Scientist: What surface of the target does this binder cover?

Colleague: A patch of strands, with an adjoining helix and loops, on a bacterial BrnT family toxin. The binder is a nanobody. Every structure and outcome here is computed, and none is measured.

Scientist: The target sequence is: MEIEWDEIKRFANLRKHGYDLAEAGMVFETPYLIDLDLRRDYGEDRWIVLGYLKGDLIVLVYTDRGEKARIISLRKATLKERRIYEKRITYRL

The starting nanobody is: QVQLVESGGGLVQAGGSLRLSCAASGSTLSLNSVGWYRQAPGKQRELVAAIILGGSTYYADSVKGRFTLSRDNAKNTVYLQMNSLKPEDTAVYYCNVLSFDDYWGQGTQVTVSS

Computed backbone of the complex, before any changes:
Amino acid sequence: MEIEWDEIKRFANLRKHGYDLAEAGMVFETPYLIDLDLRRDYGEDRWIVLGYLKGDLIVLVYTDRGEKARIISLRKATLKERRIYEKRITYRL
Amino acid sequence: QVQLVESGGGLVQAGGSLRLSCAASGSTLSLNSVGWYRQAPGKQRELVAAIILGGSTYYADSVKGRFTLSRDNAKNTVYLQMNSLKPEDTAVYYCNVLSFDDYWGQGTQVTVSS
Repeated sequence: MEIEWDEIKRFANLRKHGYDLAEAGMVFETPYLIDLDLRRDYGEDRWIVLGYLKGDLIVLVYTDRGEKARIISLRKATLKERRIYEKRITYRL
Repeated sequence: QVQLVESGGGLVQAGGSLRLSCAASGSTLSLNSVGWYRQAPGKQRELVAAIILGGSTYYADSVKGRFTLSRDNAKNTVYLQMNSLKPEDTAVYYCNVLSFDDYWGQGTQVTVSS
């Protein structure tokens, strides 16, 4: 799967959360959880992904742009989100 | 929401093979990642294999080289080919989307005799 991003949002995400949107593809290389993000009507389908990036459990939001995933945000998972992940996936480093 | 039905389990001797099927009804699998899990008596359910968006696959170390995932989009079905089966592979096998929801079907029993 190919990814894309907005460069302004990339640097904003790095400053705010410490994660680089350009590295989001690594999240899809190990087991993750994914659902449609129904928290709001965004006017488009958004996907929320809970998975690993470089040993950190993170939350990734993206939208489908045909052959590419447009990465919207990338942040560290909360303790509650980690418990959801561990309940469903017995993945150990 | 995707409804998934597991099938293909059975009794097989050690060293044998089985192919499990995970058929979706009412929805397509093309937008979801699918994993195979197993649960042996007295143990926690574990993820053994998963198809990831973009076509990558994950395998637990205990099954690498022996189990192979495949997908048939025309039949809306994911297969788990299990070769070189061992008694420790004995478990109920479940397929599920890799979602946040925590619900499970009946599964399919795989029993490997020595």

How should I read the positions?

Colleague: Numbering is sequential along each chain, with no antibody scheme. Changes are always to the binder, and the residues they contact are the target's. Each step is compared with the incumbent, the best design so far.

Scientist: The first step changes tyrosine 58 to asparagine and leucine 98 to asparagine. What do the old residues touch?

Colleague: Tyr58, in CDR2, rests against Pro31 and Tyr91, while Leu98, in CDR3, shares a backbone hydrogen bond with Ile34. The variant ranks worse, with no reliable placement on the target. Losing the aromatic contact may matter, but the changes can't be separated.

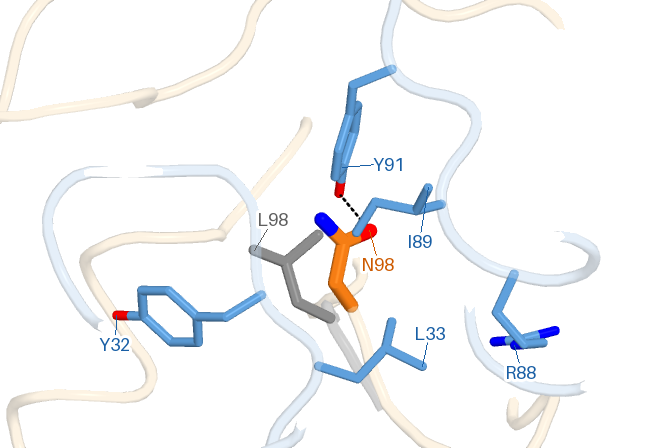
Leucine 98 to asparagine near target Leu33 and Arg88, with the old side chain gray, the new one orange and target residues blue. The close-ups each come from a single predicted structure, whose polar contacts are dashed; the description keeps to bonds found in a majority of the models.

Scientist: Suppose leucine 98 to asparagine comes with phenylalanine 100 to leucine?

Colleague: Phe100, in CDR3, nestles among Leu33, Ile34, Asp35, Ile48 and Leu50, and its backbone bonds to Asp35 and Arg88. This ranks worse too, and its placement is uncertain. Leucine may underfill that largely hydrophobic patch.

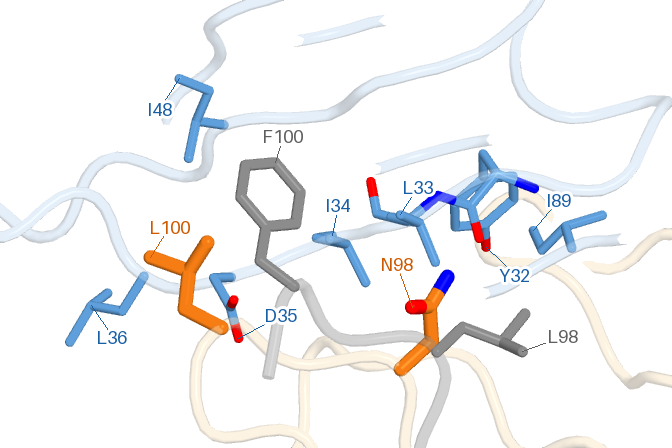
Phenylalanine 100 to leucine and leucine 98 to asparagine, overlaid on the earlier pose near target Leu33 and Ile48.

Scientist: And leucine 98 to asparagine with serine 99 to glycine and aspartate 101 to arginine?

Colleague: Ser99 grazes Leu33, Ile34, Asp35 and Arg88. Asp101 lies near the like-charged Asp35, its backbone bonded to Arg88. The trio ranks worse, without a dependable pose. Arginine might suit Asp35 yet repel Arg88, though that is conjecture.

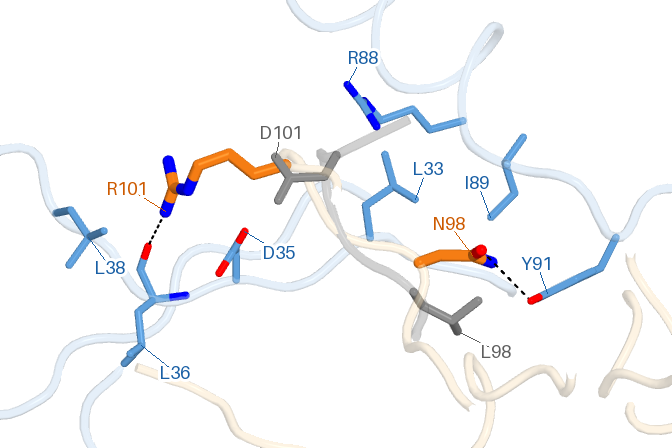
Leucine 98 to asparagine and aspartate 101 to arginine near target Leu33, Asp35 and Arg88.

Scientist: What about leucine 31 to lysine, isoleucine 52 to methionine and leucine 98 to asparagine?

Colleague: Leu31, in CDR1, has no stable contact, Ile52, in CDR2, touches Phe28 and Tyr32, and Leu98 has its backbone bond. This ranks better and becomes the incumbent. Lys31 lies against Trp47 and forms a salt bridge with Asp64, Met52 also reaches Thr30, and Asn98 adds Leu33. The binder's Asn96 gains a hydrogen bond to Arg88, while its Ser33 loses one to Tyr32. The salt bridge is a plausible contributor, though credit is shared. Evidently Asn98 is tolerable in the right company.

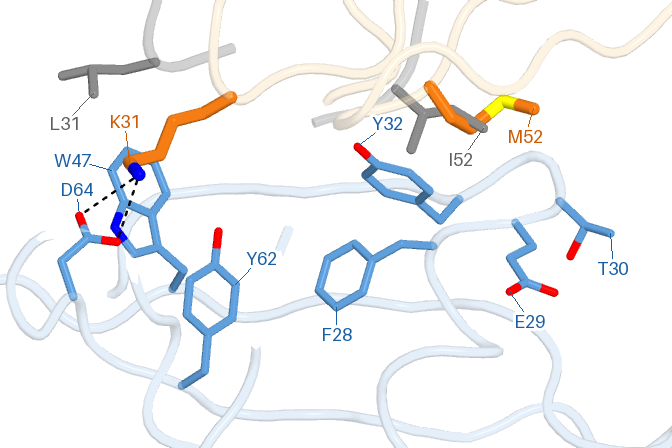
Isoleucine 52 to methionine and leucine 31 to lysine near target Phe28, Trp47 and Asp64.

Scientist: From there, methionine 52 to tyrosine and serine 99 to valine?

Colleague: Met52 touches Phe28, Thr30 and Tyr32, and Ser99's backbone now bonds to Arg88. The pair ranks far worse, with no trustworthy complex. A rigid ring or a branched side chain may fit these spaces poorly.

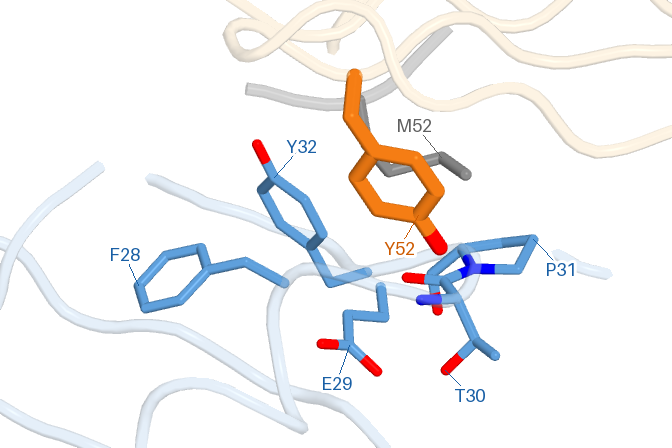
Methionine 52 to tyrosine, overlaid on the earlier pose near target Phe28, Thr30 and Tyr32.

Scientist: How do asparagine 32 to tyrosine and serine 99 to tyrosine fare?

Colleague: Asn32, in CDR1, only brushes the target's Tyr32 and Ile34, and Ser99 has that bond to Arg88. They rank worse, leaving the pose unresolved. Crowding at 99 is one possibility.

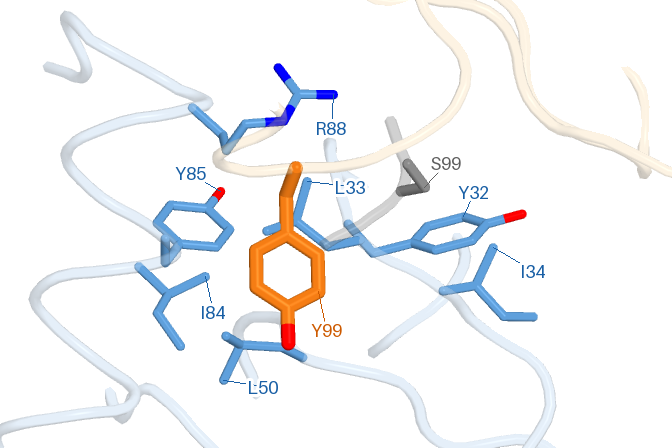
Serine 99 to tyrosine, overlaid on the earlier pose near target Leu33, Ile84 and Arg88.

Scientist: Take aspartate 101 to leucine with aspartate 102 to asparagine.

Colleague: Asp101 sits near Asp35 and bonds to Arg88 through its backbone, and Asp102 forms a salt bridge with Lys87. The result ranks far worse and can't be placed confidently. Removing both negative charges beside a basic helix probably costs more than any relief near Asp35.

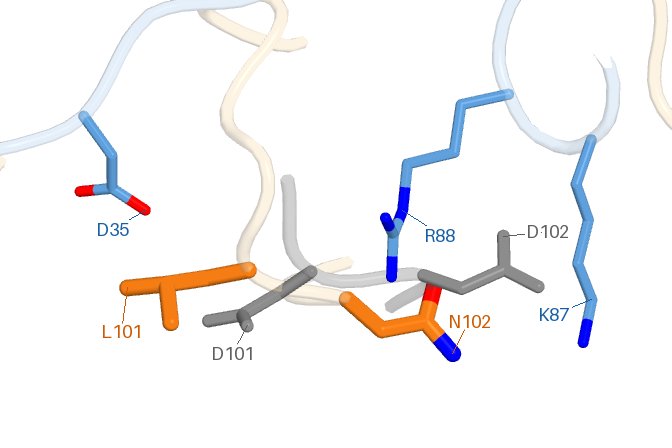
Aspartate 101 to leucine and aspartate 102 to asparagine near target Asp35, Lys87 and Arg88.

Scientist: And serine 99 to tyrosine with aspartate 101 to glutamate?

Colleague: Both old residues bond to Arg88 through their backbones. Again the variant ranks far worse, without a credible pose. Glutamate preserves the charge, so size at one or both positions is a likelier problem.

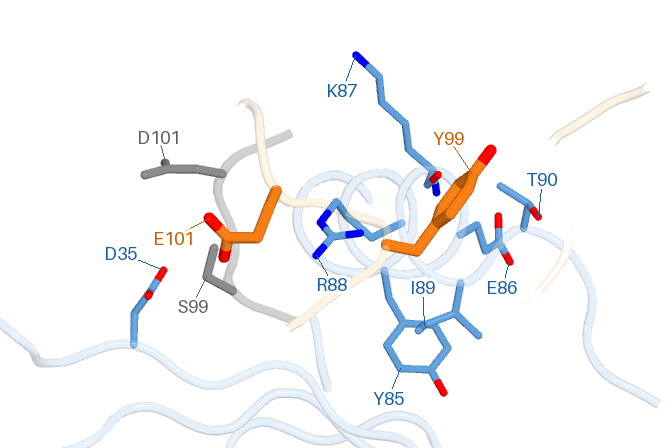
Serine 99 to tyrosine and aspartate 101 to glutamate, overlaid on the earlier pose near target Asp35 and Arg88.

Scientist: What happens with glycine 26 to tyrosine and asparagine 32 to tyrosine?

Colleague: Gly26, in CDR1, makes no lasting contact, and Asn32 skims the target's Tyr32 and Ile34. This ranks better, so both changes carry forward. The binder's new Tyr32 lies against Ile34 and Trp47 and hydrogen-bonds to Asp35, while Tyr26 finds no steady partner.

The pose also shifts. The binder's Thr28 meets Trp47, Met52 meets Leu93, and Val97's backbone bonds to Arg88. Its Ser33 leaves the target's Tyr32, and its Leu47 leaves Pro31 and Ile89. Tyrosine seems suited to position 32, offering a ring for hydrophobic neighbors and a hydroxyl for an acid. That casts suspicion on Tyr99 in the earlier pairing.

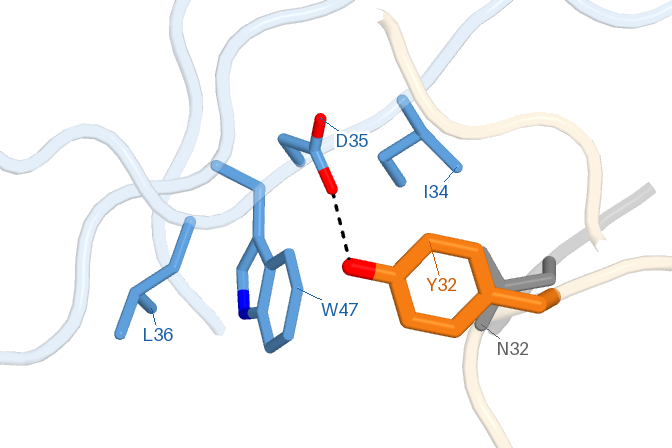
Asparagine 32 to tyrosine near target Ile34, Asp35 and Trp47.

Scientist: Next, tyrosine 32 to lysine, asparagine 96 to tryptophan and asparagine 98 to histidine?

Colleague: Tyr32 has the contacts just described, Asn96 bonds to Arg88, and Asn98 bonds to the target backbone at Tyr32 and Ile34. Together they rank far worse, and no reliable pose emerges. Lost ring contacts and bulk in place of small polar groups could each contribute.

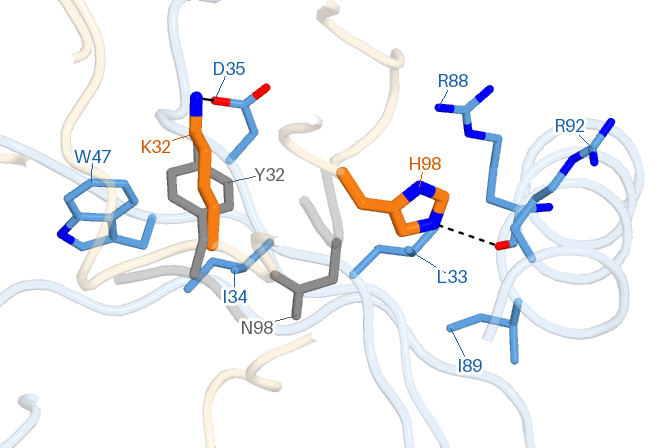
Asparagine 98 to histidine and tyrosine 32 to lysine near target Ile34, Asp35 and Trp47.

Scientist: And serine 33 to arginine with serine 99 to glycine?

Colleague: Ser33, in CDR1, just reaches Tyr91. Ser99 hydrogen-bonds to Asp35 and, by its backbone, to Arg88. This ranks far better and takes over as incumbent. Arg33 leans on Leu93, and Gly99 keeps the Arg88 bond while giving up Asp35. The binder's Asn98 gains Leu93 as Met52 loses it, its Leu47 meets Arg92, and Asp102 regains the Lys87 salt bridge. Glycine may let CDR3 settle closer while arginine's long chain covers Leu93. Neither is tested alone, and Gly99 also appears in an earlier losing trio.

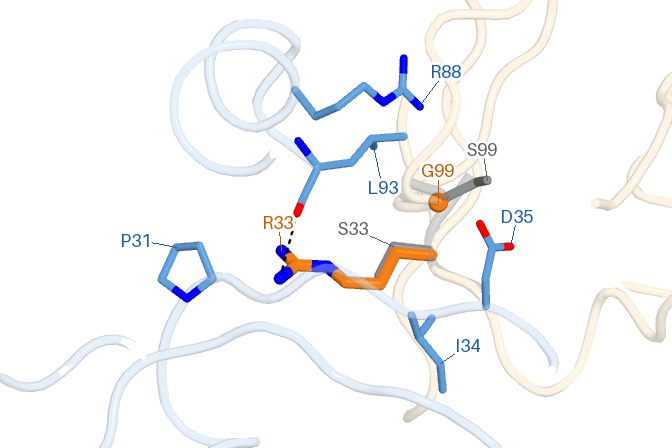
Serine 99 to glycine and serine 33 to arginine near target Asp35, Arg88 and Leu93.

Scientist: What of asparagine 96 to glutamine and phenylalanine 100 to leucine?

Colleague: Asn96 bonds to Arg88, and Phe100's patch now includes Ile84. The design ranks far worse. Gln96 keeps the bond, but Leu100 loses Ile34, Ile48 and Ile84, and the binder's Asp102 and Trp104 let go of Tyr91. As before, leucine looks too small for the patch.

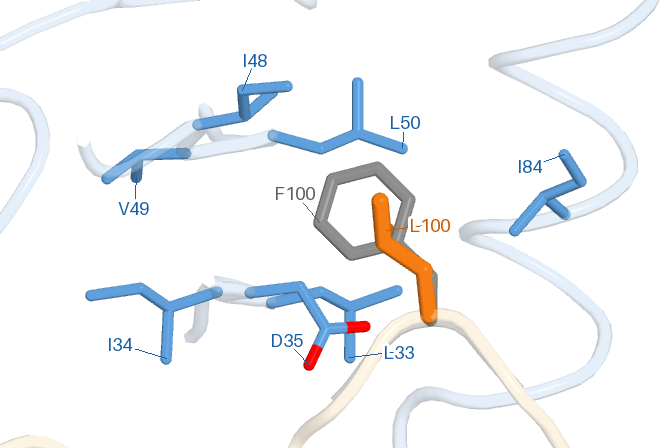
Phenylalanine 100 to leucine near target Leu33, Ile48, Leu50 and Ile84.

Scientist: Then asparagine 98 to phenylalanine and aspartate 102 to proline?

Colleague: Asn98 bonds to the target backbone and touches Leu93. Asp102 forms salt bridges with Lys87 and Arg88 and a hydrogen bond with Tyr91. This one ranks far worse. Phe98 retains only Leu93, and Pro102 merely touches Arg88. The binder's Tyr32 gains a bond to Leu36's backbone, but its Tyr37, Leu47 and Asn96 lose contacts along Arg88 to Arg92. Nonpolar replacements apparently can't sustain this polar network.

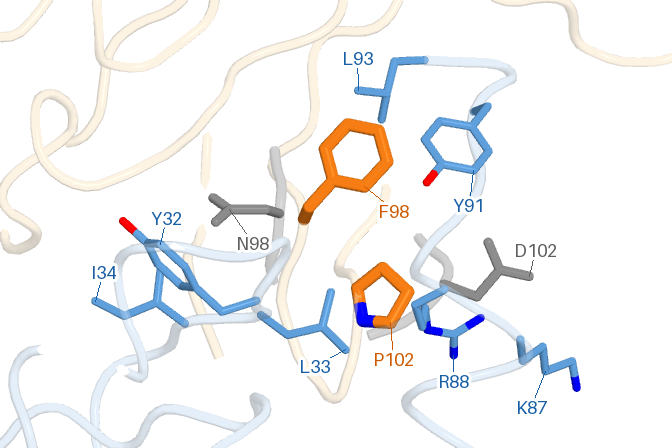
Asparagine 98 to phenylalanine and aspartate 102 to proline near target Ile34, Lys87 and Arg88.

Scientist: How about asparagine 96 to glycine and aspartate 102 to tyrosine?

Colleague: Both old residues engage Arg88, and Asp102 also holds Lys87 and Tyr91. The combination ranks far worse. Gly96 has no stable contact, and Tyr102 simply rests on Arg88. The pose moves, parting the binder's Tyr32 from Ile34 and its Tyr37 from Tyr91. The helix's positive charges probably need their polar partners.

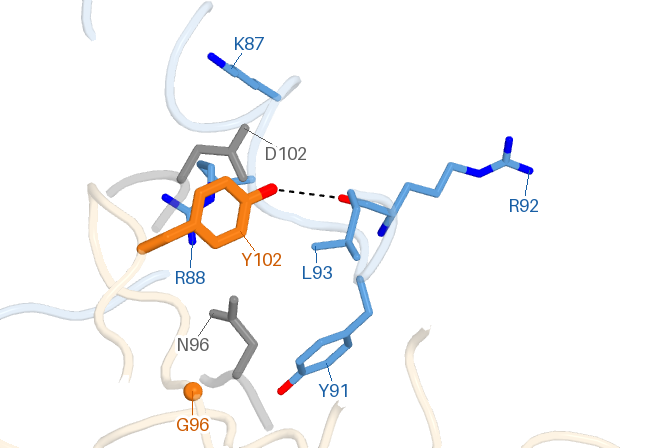
Aspartate 102 to tyrosine and asparagine 96 to glycine near target Lys87, Arg88 and Tyr91.

Scientist: Consider tyrosine 26 to tryptophan and phenylalanine 100 to glycine.

Colleague: Tyr26 lightly touches Leu36, while Phe100 fills the hydrophobic patch. The variant ranks far worse, with its placement in doubt. Emptying that patch is the likelier cause.

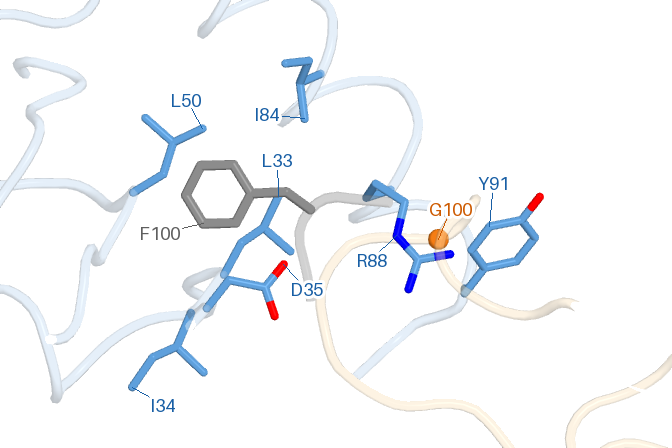
Phenylalanine 100 to glycine, overlaid on the earlier pose near target Leu33, Leu50 and Ile84.

Scientist: And asparagine 96 to tryptophan with glycine 99 to asparagine?

Colleague: Asn96 and the backbone of Gly99 both bond to Arg88. These rank far worse and yield no convincing complex. Both add bulk, which may crowd the arginine.

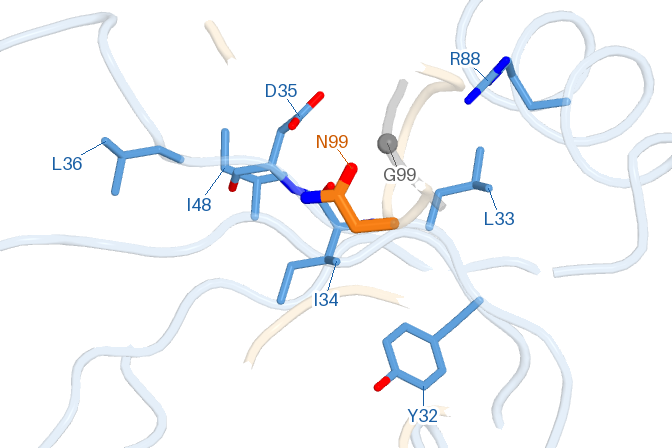
Glycine 99 to asparagine, overlaid on the earlier pose near target Ile34, Asp35 and Arg88.

Scientist: What about tyrosine 26 to phenylalanine, glycine 99 to aspartate and aspartate 101 to phenylalanine?

Colleague: Tyr26 brushes Leu36, and the other two make backbone bonds to Arg88, with Asp101 near Asp35. The set ranks far worse, its pose undetermined. Asp99 could crowd the site and repel Asp35, but no contacts confirm that.

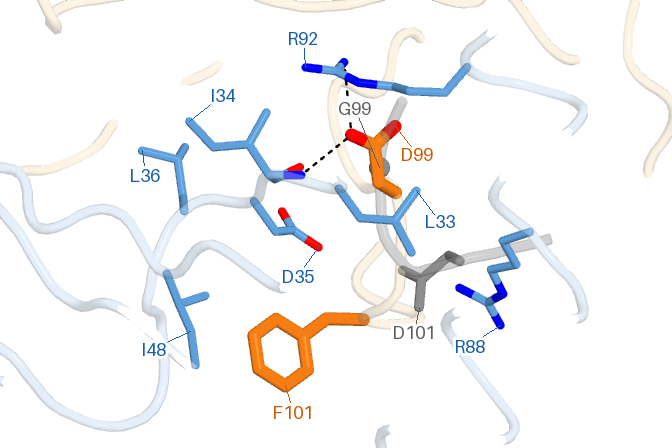
Glycine 99 to aspartate and aspartate 101 to phenylalanine near target Asp35 and Arg88.

Scientist: Take tyrosine 58 to glutamate and valine 97 to tryptophan.

Colleague: Tyr58 now hydrogen-bonds to Arg92, and Val97's backbone to Arg88. The outcome ranks far worse. Trp97 keeps that backbone bond and adds one to Arg92, but Glu58 finds no partner. The binder's Tyr37 and Asp102 lose contacts with Tyr91, and its Leu47 leaves Arg92. The shorter glutamate may fail to reach, or the tryptophan may disturb the surrounding fit.

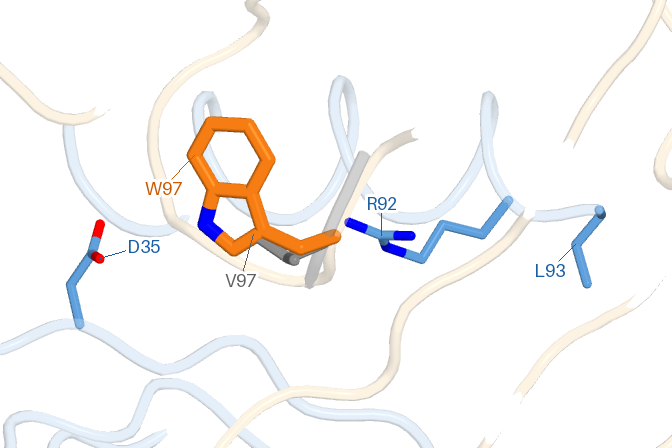
Valine 97 to tryptophan near target Asp35, Arg92 and Leu93.

Scientist: And asparagine 98 to tyrosine with phenylalanine 100 to lysine?

Colleague: Asn98 bonds to the target backbone, and Phe100 occupies the hydrophobic patch. This ranks far worse, with no dependable placement. Burying a charge among leucines and isoleucines is probably costly, and a ring at 98 may add strain.

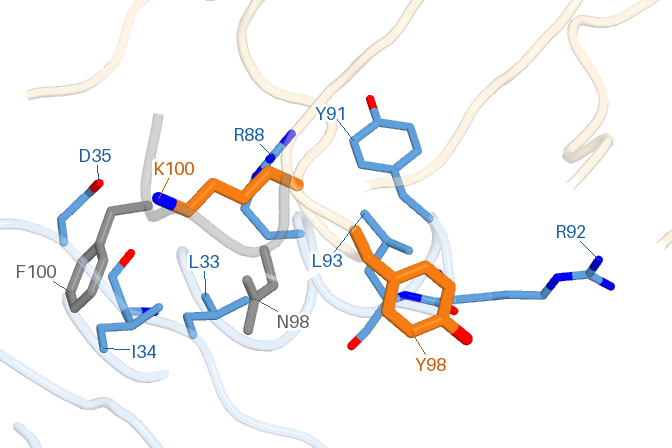
Phenylalanine 100 to lysine and asparagine 98 to tyrosine, overlaid on the earlier pose near target Leu33, Ile34 and Arg88.

Scientist: Which design comes out best overall?

Colleague: The one carrying Tyr26, Lys31, Tyr32, Arg33, Met52, Asn98 and Gly99. It ranks far better than the start and has a confidently predicted interface, though real binding is unknown.

Its sequence is: QVQLVESGGGLVQAGGSLRLSCAASYSTLSKYRVGWYRQAPGKQRELVAAIMLGGSTYYADSVKGRFTLSRDNAKNTVYLQMNSLKPEDTAVYYCNVNGFDDYWGQGTQVTVSS

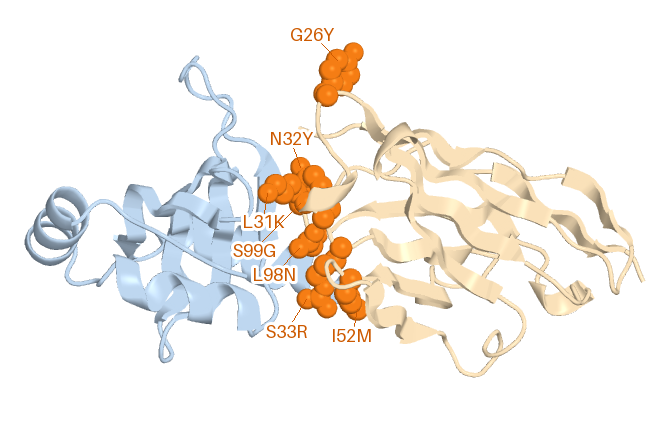
The whole final complex, with the target pale blue, the binder pale orange and side chains that differ from the start as orange spheres.

Scientist: So what does this target want from a binder?

Colleague: The predictions favor a CDR3 that bridges the strands and the helix. That means phenylalanine at 100 against the target's Leu33, Ile48, Leu50 and Ile84, and aspartate at 102 facing Lys87, Arg88 and Tyr91. Asparagines at 96 and 98 supply hydrogen bonds, and glycine at 99 keeps the loop compact. Asp101 stays despite its nearness to Asp35, since every variant replacing it ranks lower.

In CDR1, they favor lysine at 31 for Asp64 and Trp47, tyrosine at 32 for Ile34, Asp35 and Trp47, and arginine at 33 over Leu93. The binder's Tyr37, Leu47, Tyr58 and Trp104 support the target's Tyr91 and Arg92.

They disfavor smaller or charged residues at 100, losing the acid at 102, and added bulk from 96 to 99. Because changes always come in groups, each of these preferences remains an inference.